# Design review: a minibinder against a DUF4864 domain-containing protein

The starting design was an 83-residue helical minibinder, modelled against a DUF4864 domain-containing protein from an Acidobacteriota bacterium.

Target: MRLAKLGLVAALGATLYAGAVRAAAASEPAPELTPRQVVEAQLAALRANDEPTPDAGIRTAFRFASPENRRTTGPIDHFIAMVKNPVYAPLLNHRAAHLSETTEKDELARIKVTVLPEHGEEAAFVWILARVRAEGCDGCWMTSTVMRVESKHSPFSVAALRER

Starting design: MKKYTKENIEKLYKKIMKYIEERKKHGDISLDKDQESFKAFKEKQKKYLDTPEEIKLVNKILEFLLEETEKEYNESKKKRKKK

Computed backbone of the complex, before any changes:
Amino acid sequence: MRLAKLGLVAALGATLYAGAVRAAAASEPAPELTPRQVVEAQLAALRANDEPTPDAGIRTAFRFASPENRRTTGPIDHFIAMVKNPVYAPLLNHRAAHLSETTEKDELARIKVTVLPEHGEEAAFVWILARVRAEGCDGCWMTSTVMRVESKHSPFSVAALRER
Amino acid sequence: MKKYTKENIEKLYKKIMKYIEERKKHGDISLDKDQESFKAFKEKQKKYLDTPEEIKLVNKILEFLLEETEKEYNESKKKRKKK
Repeated sequence: MRLAKLGLVAALGATLYAGAVRAAAASEPAPELTPRQVVEAQLAALRANDEPTPDAGIRTAFRFASPENRRTTGPIDHFIAMVKNPVYAPLLNHRAAHLSETTEKDELARIKVTVLPEHGEEAAFVWILARVRAEGCDGCWMTSTVMRVESKHSPFSVAALRER
Repeated sequence: MKKYTKENIEKLYKKIMKYIEERKKHGDISLDKDQESFKAFKEKQKKYLDTPEEIKLVNKILEFLLEETEKEYNESKKKRKKK
């Protein structure tokens, strides 16, 4: 796929084009991925956490974790346990996700994510990403931290929730 | 005046916690998960504040979190006044 379409800002105007393709597109950091695409890739992976193998989604999310993030959240077995904690578990196998607009300043980005979990109440998170200058991925957006926050406004309509 | 110091990290942390505590005081939030996530972030950062670059990064992260926390606090306050 040649489109450099992960770098196409057409996501603003041609969201339909990017929707399903983004779910399948990225499994690792790359300099052409935007902060939003990095978050979308992780959410897509976490939504199908055990495809094709157990915890494949969490392992994908870990590939996007910045070196600084990994120093406390790694190794991978520790990271898996952390994401399965009730604080973060609503991300696993969620039914729907909504992403805010990206707030970008300098080499940091912030996106608020609200998920409709497989079970229980909506949960909201703030993704903070940093642009990394590292060998193997220079200029890549990677996850610095994800924090659980209280959600006051549901981005999901009542009608959409009932059809589930 | 932006000062990217360890002292300012503590000031930003305290501001965020104050907003969370005020929302809890008024019954606006469930306390456990927001505080647990933020406490874990603070403990993570204590281990890795060794260089000016790390200190600057944490200051900037906390500024982003403070903005979101203030927004949520103000929205909660508006809803209470409507009732």

The binder's second helix lay along target residues Thr145 to Glu150, and the loop after it reached the target's Arg71 and Thr72. Its third helix crossed the target strands bearing Leu108, Arg110 and Ile128.

All structures and binding effects here were computed, not observed. Each round edited the parent, meaning the best design up to then.

## Round 1: K60E, F64L and E75R

In the third helix, Lys60 formed a salt bridge with target Asp106, Phe64 lay against target Lys105, Leu108, Ala109, Arg110 and Ile128, and Glu75 had no lasting contact. The predicted interaction suffered badly, and no reliable binding mode emerged. Charge reversal beside target Asp106 or the loss of the ring could each have been responsible.

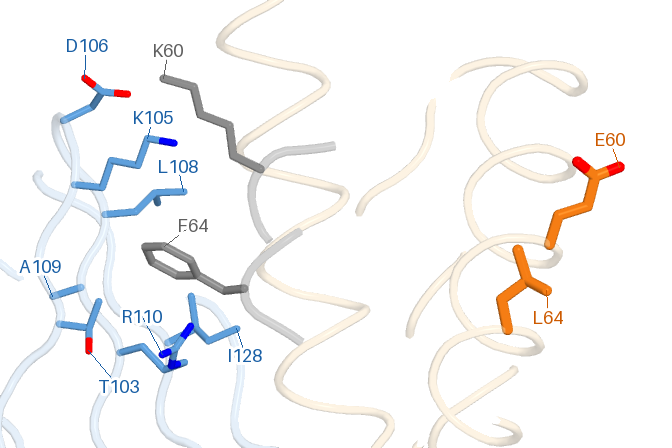
F64L and K60E overlaid on the parent's pose near target Asp106, Leu108 and Arg110, with old side chains gray, new ones orange and target residues blue. Here and below, any dashes link polar atoms that lie close in one sampled model; the text goes by what most predictions agree on, which may be fewer bonds.

## Round 2: F64D

Besides its ring contacts, Phe64 made a backbone hydrogen bond to target Arg110. With F64D alone, the complex was predicted to be far weaker, and the binder could not be placed with confidence. A short carboxylate probably could not replace the ring's broad nonpolar contact, even with positive charges nearby.

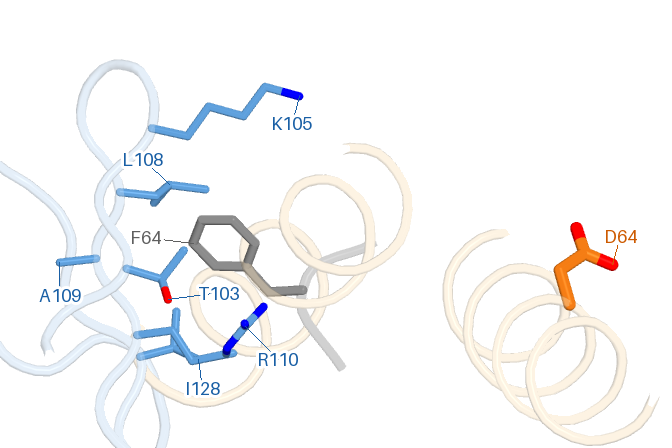
F64D overlaid on the parent's pose near target Leu108, Arg110 and Ile128.

## Round 3: D34F

Asp34, in the second helix, touched target Val149 and hydrogen-bonded to the backbone of target Glu150, close to that residue's negative charge. D34F was a predicted downgrade, leaving the docking uncertain. Phenylalanine cannot supply that hydrogen bond, which may have mattered more than easing the repulsion.

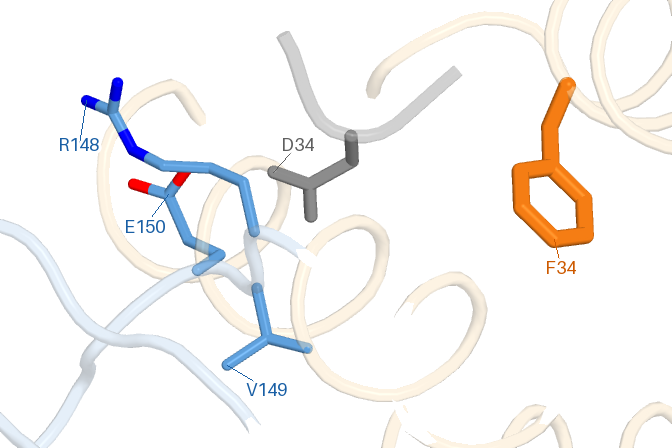
D34F overlaid on the parent's pose beside target Val149 and Glu150.

## Round 4: F64E

This edit put a longer acid in place of the ring resting on target Leu108 and Ile128. Put simply, the binder was expected to stick far less tightly. No dependable pose emerged, suggesting that extra reach did not compensate for lost nonpolar surface.

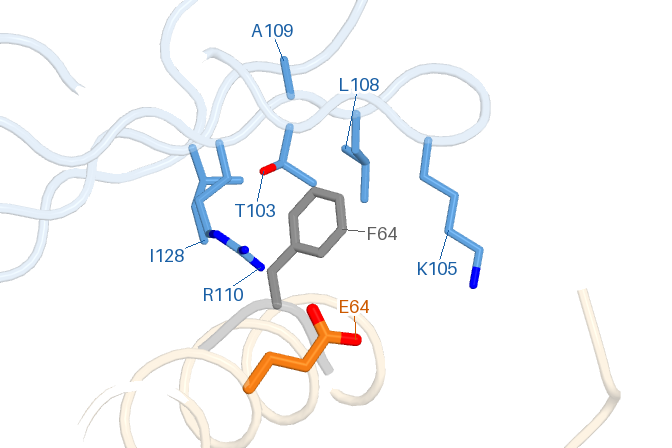
F64E overlaid on the parent's pose near target Lys105, Leu108 and Arg110.

## Round 5: D28S, L31R and E67D

In the loop before the second helix, Asp28 grazed target Glu150 and Lys152, while Leu31 had no consistent partner. Glu67, in the third helix, paired with target Arg110. The predicted interaction benefited greatly, and this variant became the parent.

Ser28 made no stable contact, Arg31 sat near the like-charged target Lys152, and Asp67 paired with target Lys105. The binder's Ile29 gained contact with target Lys152, and its Lys33 with target Val149 and Glu150, though some contacts elsewhere disappeared. Removing an acid near target Glu150 may have helped, but no edit was isolated.

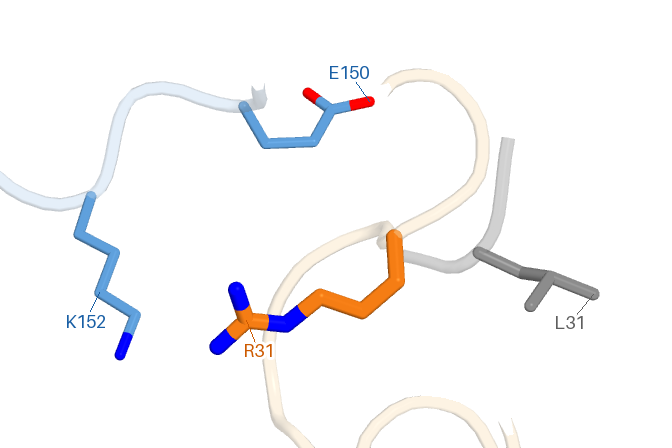
L31R near target Glu150 and Lys152, with the old binder overlaid on the new pose.

## Round 6: S30G

Ser30, in the same loop, only brushed target Glu150. With S30G, the modelled complex was weaker. Glycine brushed the same residue, but the binder's Ile29 lost contact with target Lys152, perhaps because the loop became more flexible.

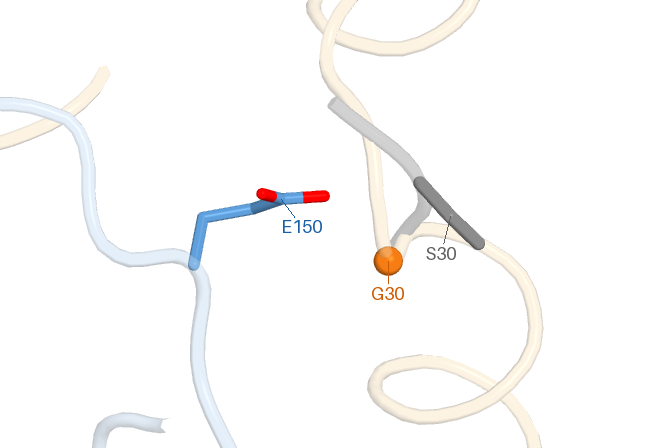
S30G beside target Glu150, with the old binder overlaid on the new pose.

## Round 7: R31L and S37N

Arg31 lay near target Lys152, while Ser37, in the second helix, touched target Met147 and hydrogen-bonded to the backbone of target Arg148. The pair was a large predicted downgrade. The binder shifted, Leu31 found no regular partner and Asn37 lost the hydrogen bond. Asparagine may have been too large for serine's spot, although this round could not separate the edits.

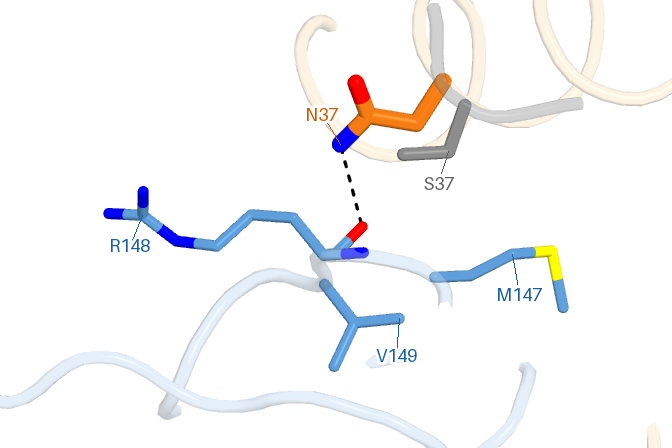
S37N beside target Met147, Arg148 and Val149.

## Round 8: F38Y and E68D

Phe38, in the second helix, lightly touched target Met147, and Glu68, in the third, formed a salt bridge with target Arg110. Together, the edits were predicted to make the binder stick far less tightly, with no trustworthy placement. Either a hydroxyl beside the methionine or a shortened acid could have hurt.

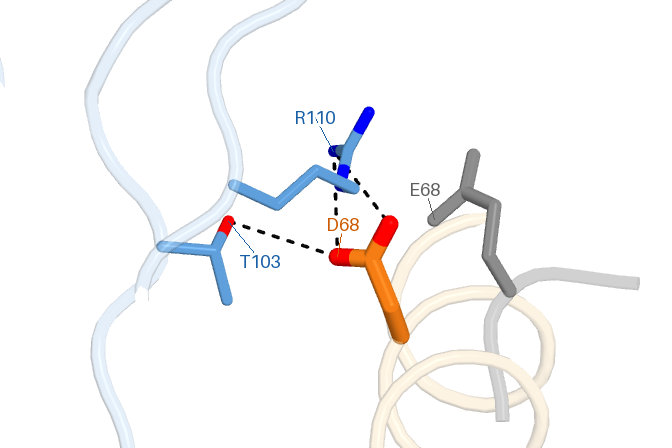
E68D near target Thr103 and Arg110.

## Round 9: E54S and D67E

In the third helix, Glu54 formed a salt bridge with target Arg71, and Asp67 with target Lys105. The computed interaction benefited, and both edits were carried forward. Ser54 only skimmed target Glu68 and Arg71, while the restored Glu67 kept the bridge to target Lys105. The contacts did not explain the gain, though shedding an acid near target Glu68 might have contributed.

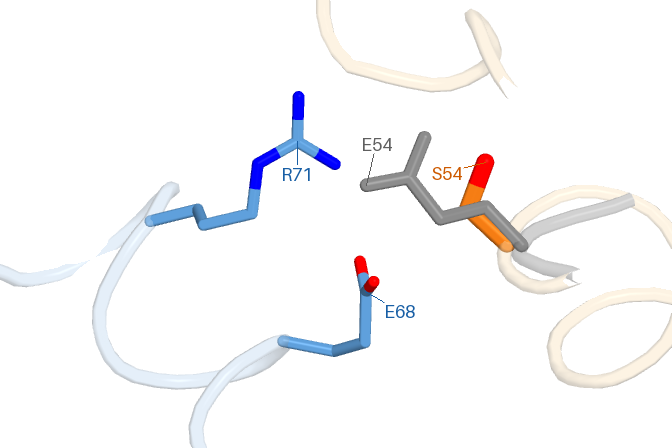
E54S near target Glu68 and Arg71.

## Round 10: Q45N, L57R and L65R

Gln45, in the second helix, grazed target Thr72. In the third, Leu57 leaned on target Glu68, and Leu65 on target Ile128 and Met147. With these edits, the predicted complex was far weaker and its geometry uncertain. Charge on a nonpolar patch is costly, making Arg65 a plausible but unproven cause.

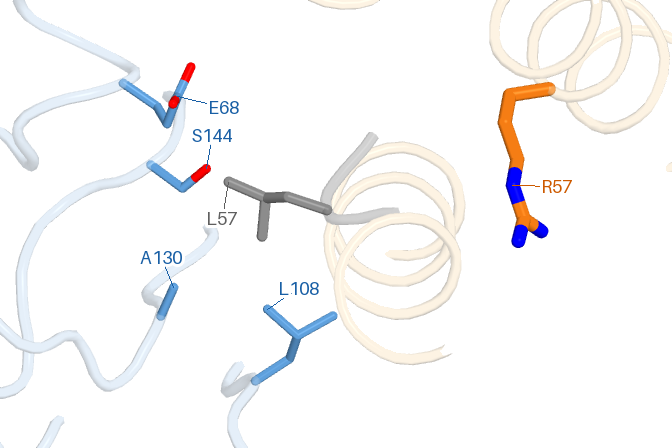
L57R overlaid on the parent's pose near target Glu68, Leu108, Ala130 and Ser144.

## Round 11: F38K

In this parent, Phe38 rested against target Met147. F38K was a major downgrade to predicted binding. Lys38 held no contact, the binder moved, and its Lys33 slipped off target Arg148 and Val149. The methionine appeared to favor a nonpolar neighbor.

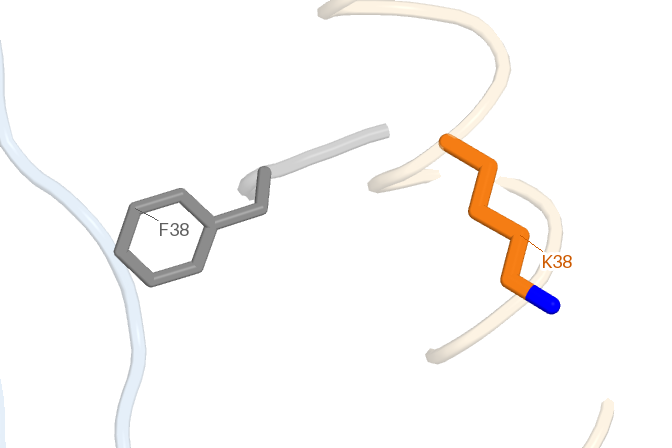
F38K, with the old binder overlaid on the new pose and no target residue close enough to draw.

## Round 12: K60A and E72D

In the third helix, Lys60 now only brushed target Leu108, and Glu72 target Lys152. The edits were expected to loosen the binder's hold greatly. Both replacements made only faint contact, but the pose moved: the binder's Ile61 left target Leu108 and its Leu65 left target Ile128. The edited residues' own contacts did not explain so large an effect.

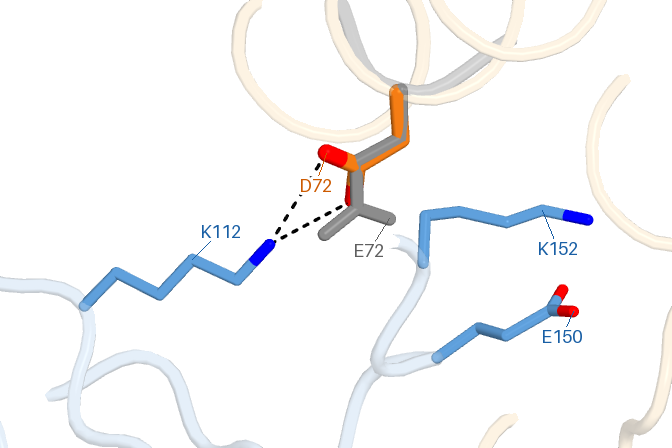
E72D near target Lys112, Glu150 and Lys152, with the old binder overlaid on the new pose.

## Round 13: Q45A and Y48D

Gln45 grazed target Thr72, while Tyr48, in the following loop, lay against target Arg71 and Thr72 and hydrogen-bonded with the arginine. The modelled interaction suffered heavily. Ala45 had no persistent contact, and Asp48 lost the tyrosine's interactions while approaching the like-charged target Glu68. That exchange was the likelier cause, though it was not tested alone.

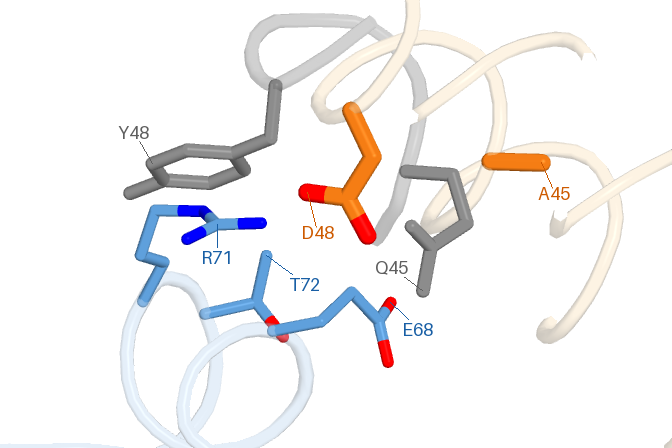
Y48D and Q45A near target Glu68, Arg71 and Thr72.

## Round 14: F41W

Phe41, in the second helix, covered target Thr145 and Met147. With F41W, the complex was predicted to be much weaker. Trp41 kept both contacts and added a hydrogen bond to the threonine, but the binder's Lys33 lost its backbone hydrogen bond to target Glu150. The larger ring may have nudged the helix out of place.

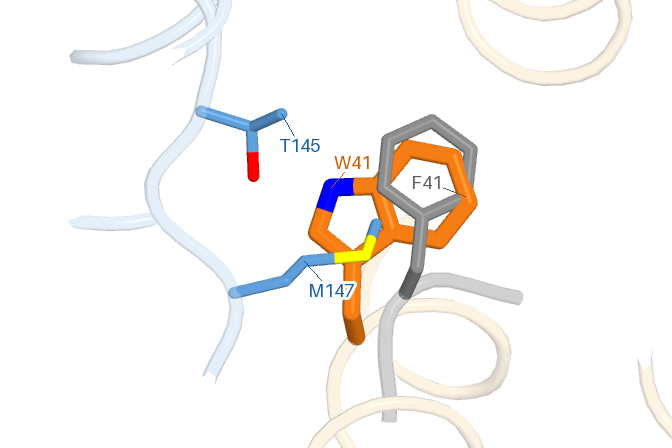
F41W against target Thr145 and Met147.

## Round 15: F64Y and E67K

Phe64 occupied its site by target Leu108 and Ile128, and Glu67 paired with target Lys105. This combination was a steep predicted downgrade, with no settled binding mode. Lysine facing lysine would repel, and the added hydroxyl may have fitted poorly; their shares remained unknown.

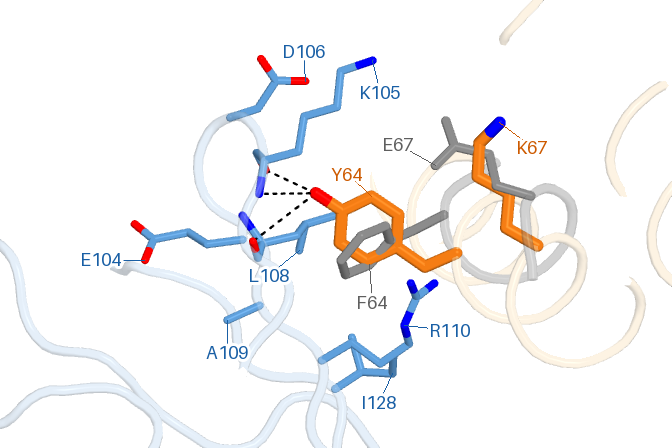
F64Y and E67K near target Lys105, Leu108, Arg110 and Ile128.

## Round 16: S30H, D34N and F64W

Ser30 and Asp34 both hydrogen-bonded to target Glu150, and Phe64 spanned target Thr103 to Ile128 across the strands. The edited binder was predicted to stick far less tightly. In a shifted pose, His30 bonded to target Glu121 and Arg148, Asn34 lost its hydrogen bond, and Trp64 no longer reached target Ile128. The new contacts apparently did not offset these losses, but no single edit could be blamed.

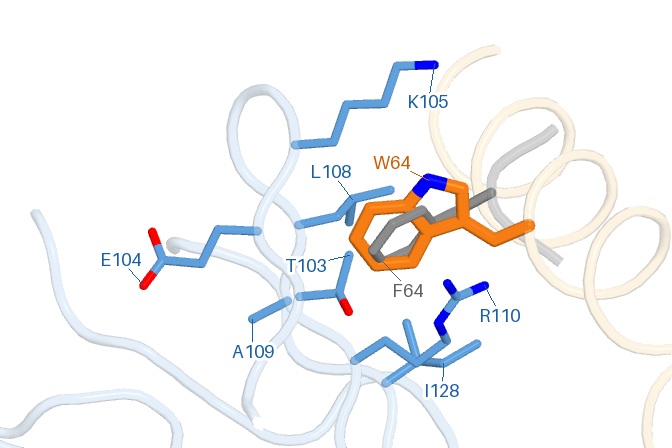
F64W near target Glu104, Leu108, Arg110 and Ile128.

## Round 17: Q45R, I61F and F64Q

Gln45 skimmed target Thr72, while Ile61 and Phe64, a helical turn apart, shared target Leu108 and Ile128. The predicted interaction suffered severely, and the binder's position was unresolved. Losing the ring at position 64 fitted the earlier pattern, although crowding from Phe61 or the new charge could have contributed.

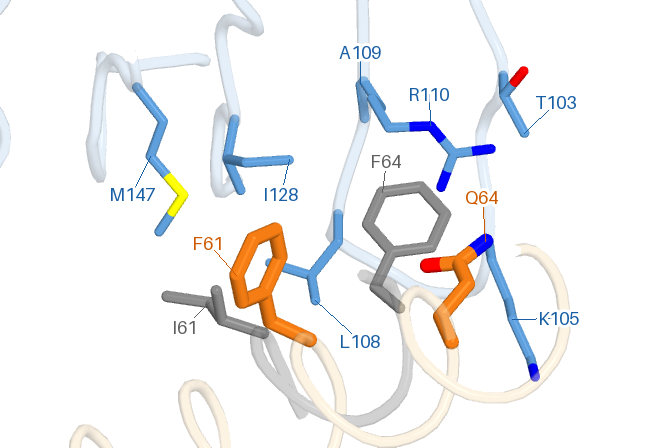
F64Q and I61F overlaid on the parent's pose near target Leu108, Ile128 and Met147.

## Round 18: R31L

The loop residue Arg31 still sat near the positive charge of target Lys152. With R31L alone, the predicted complex was tighter, and the edit was kept. The binder's Leu31 and Ile29 both settled against that lysine, and its Asp34 gained a salt bridge to it. Removing the repulsion probably let the loop close in. This also pointed to S37N as the problem in round 7, albeit on a different parent.

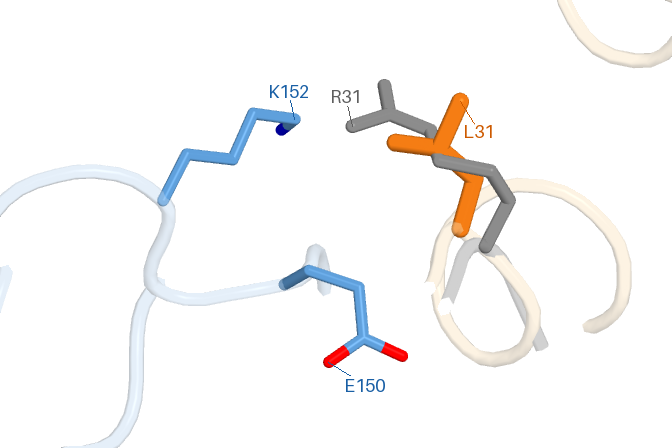
R31L near target Glu150 and Lys152.

## The final design

The round 18 variant was best overall, with a confidently modelled interface and far better predicted binding than the start. Because positions 31 and 67 had reverted, it differed only by D28S and E54S, neither of which was tested alone.

Final design: MKKYTKENIEKLYKKIMKYIEERKKHGSISLDKDQESFKAFKEKQKKYLDTPESIKLVNKILEFLLEETEKEYNESKKKRKKK

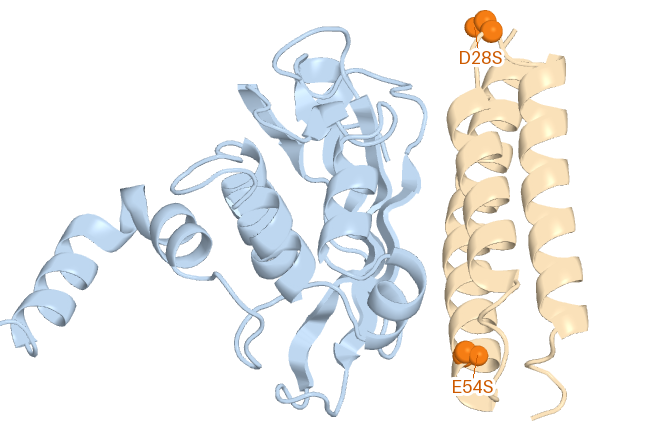
The whole final complex, with the target pale blue, the binder pale orange and side chains that differ from the start as orange spheres.

## What this target wants

The predictions favored a closely fitted nonpolar center: binder Phe64, Ile61 and Leu65 over target Leu108 and Ile128, with binder Phe38 and Phe41 at target Met147 and Thr145. Single edits argued against acids at position 64, lysine at 38 and tryptophan at 41.

Along the target's Arg148 to Glu150 stretch, they favored small hydrogen-bonding side chains, namely binder Ser30, Asp34 and Ser37, with binder Lys33 alongside. Beside target Lys152, leucine was preferred to arginine at binder position 31.

With less certainty, since the evidence came from combined edits, they favored binder Tyr48 against target Arg71 and Thr72, acids at binder positions 67 and 68 facing target Lys105 and Arg110, and serines at binder positions 28 and 54. They weighed against charge in the nonpolar center, glycine at binder position 30, and added bulk that cost hydrogen bonds to the target's backbone.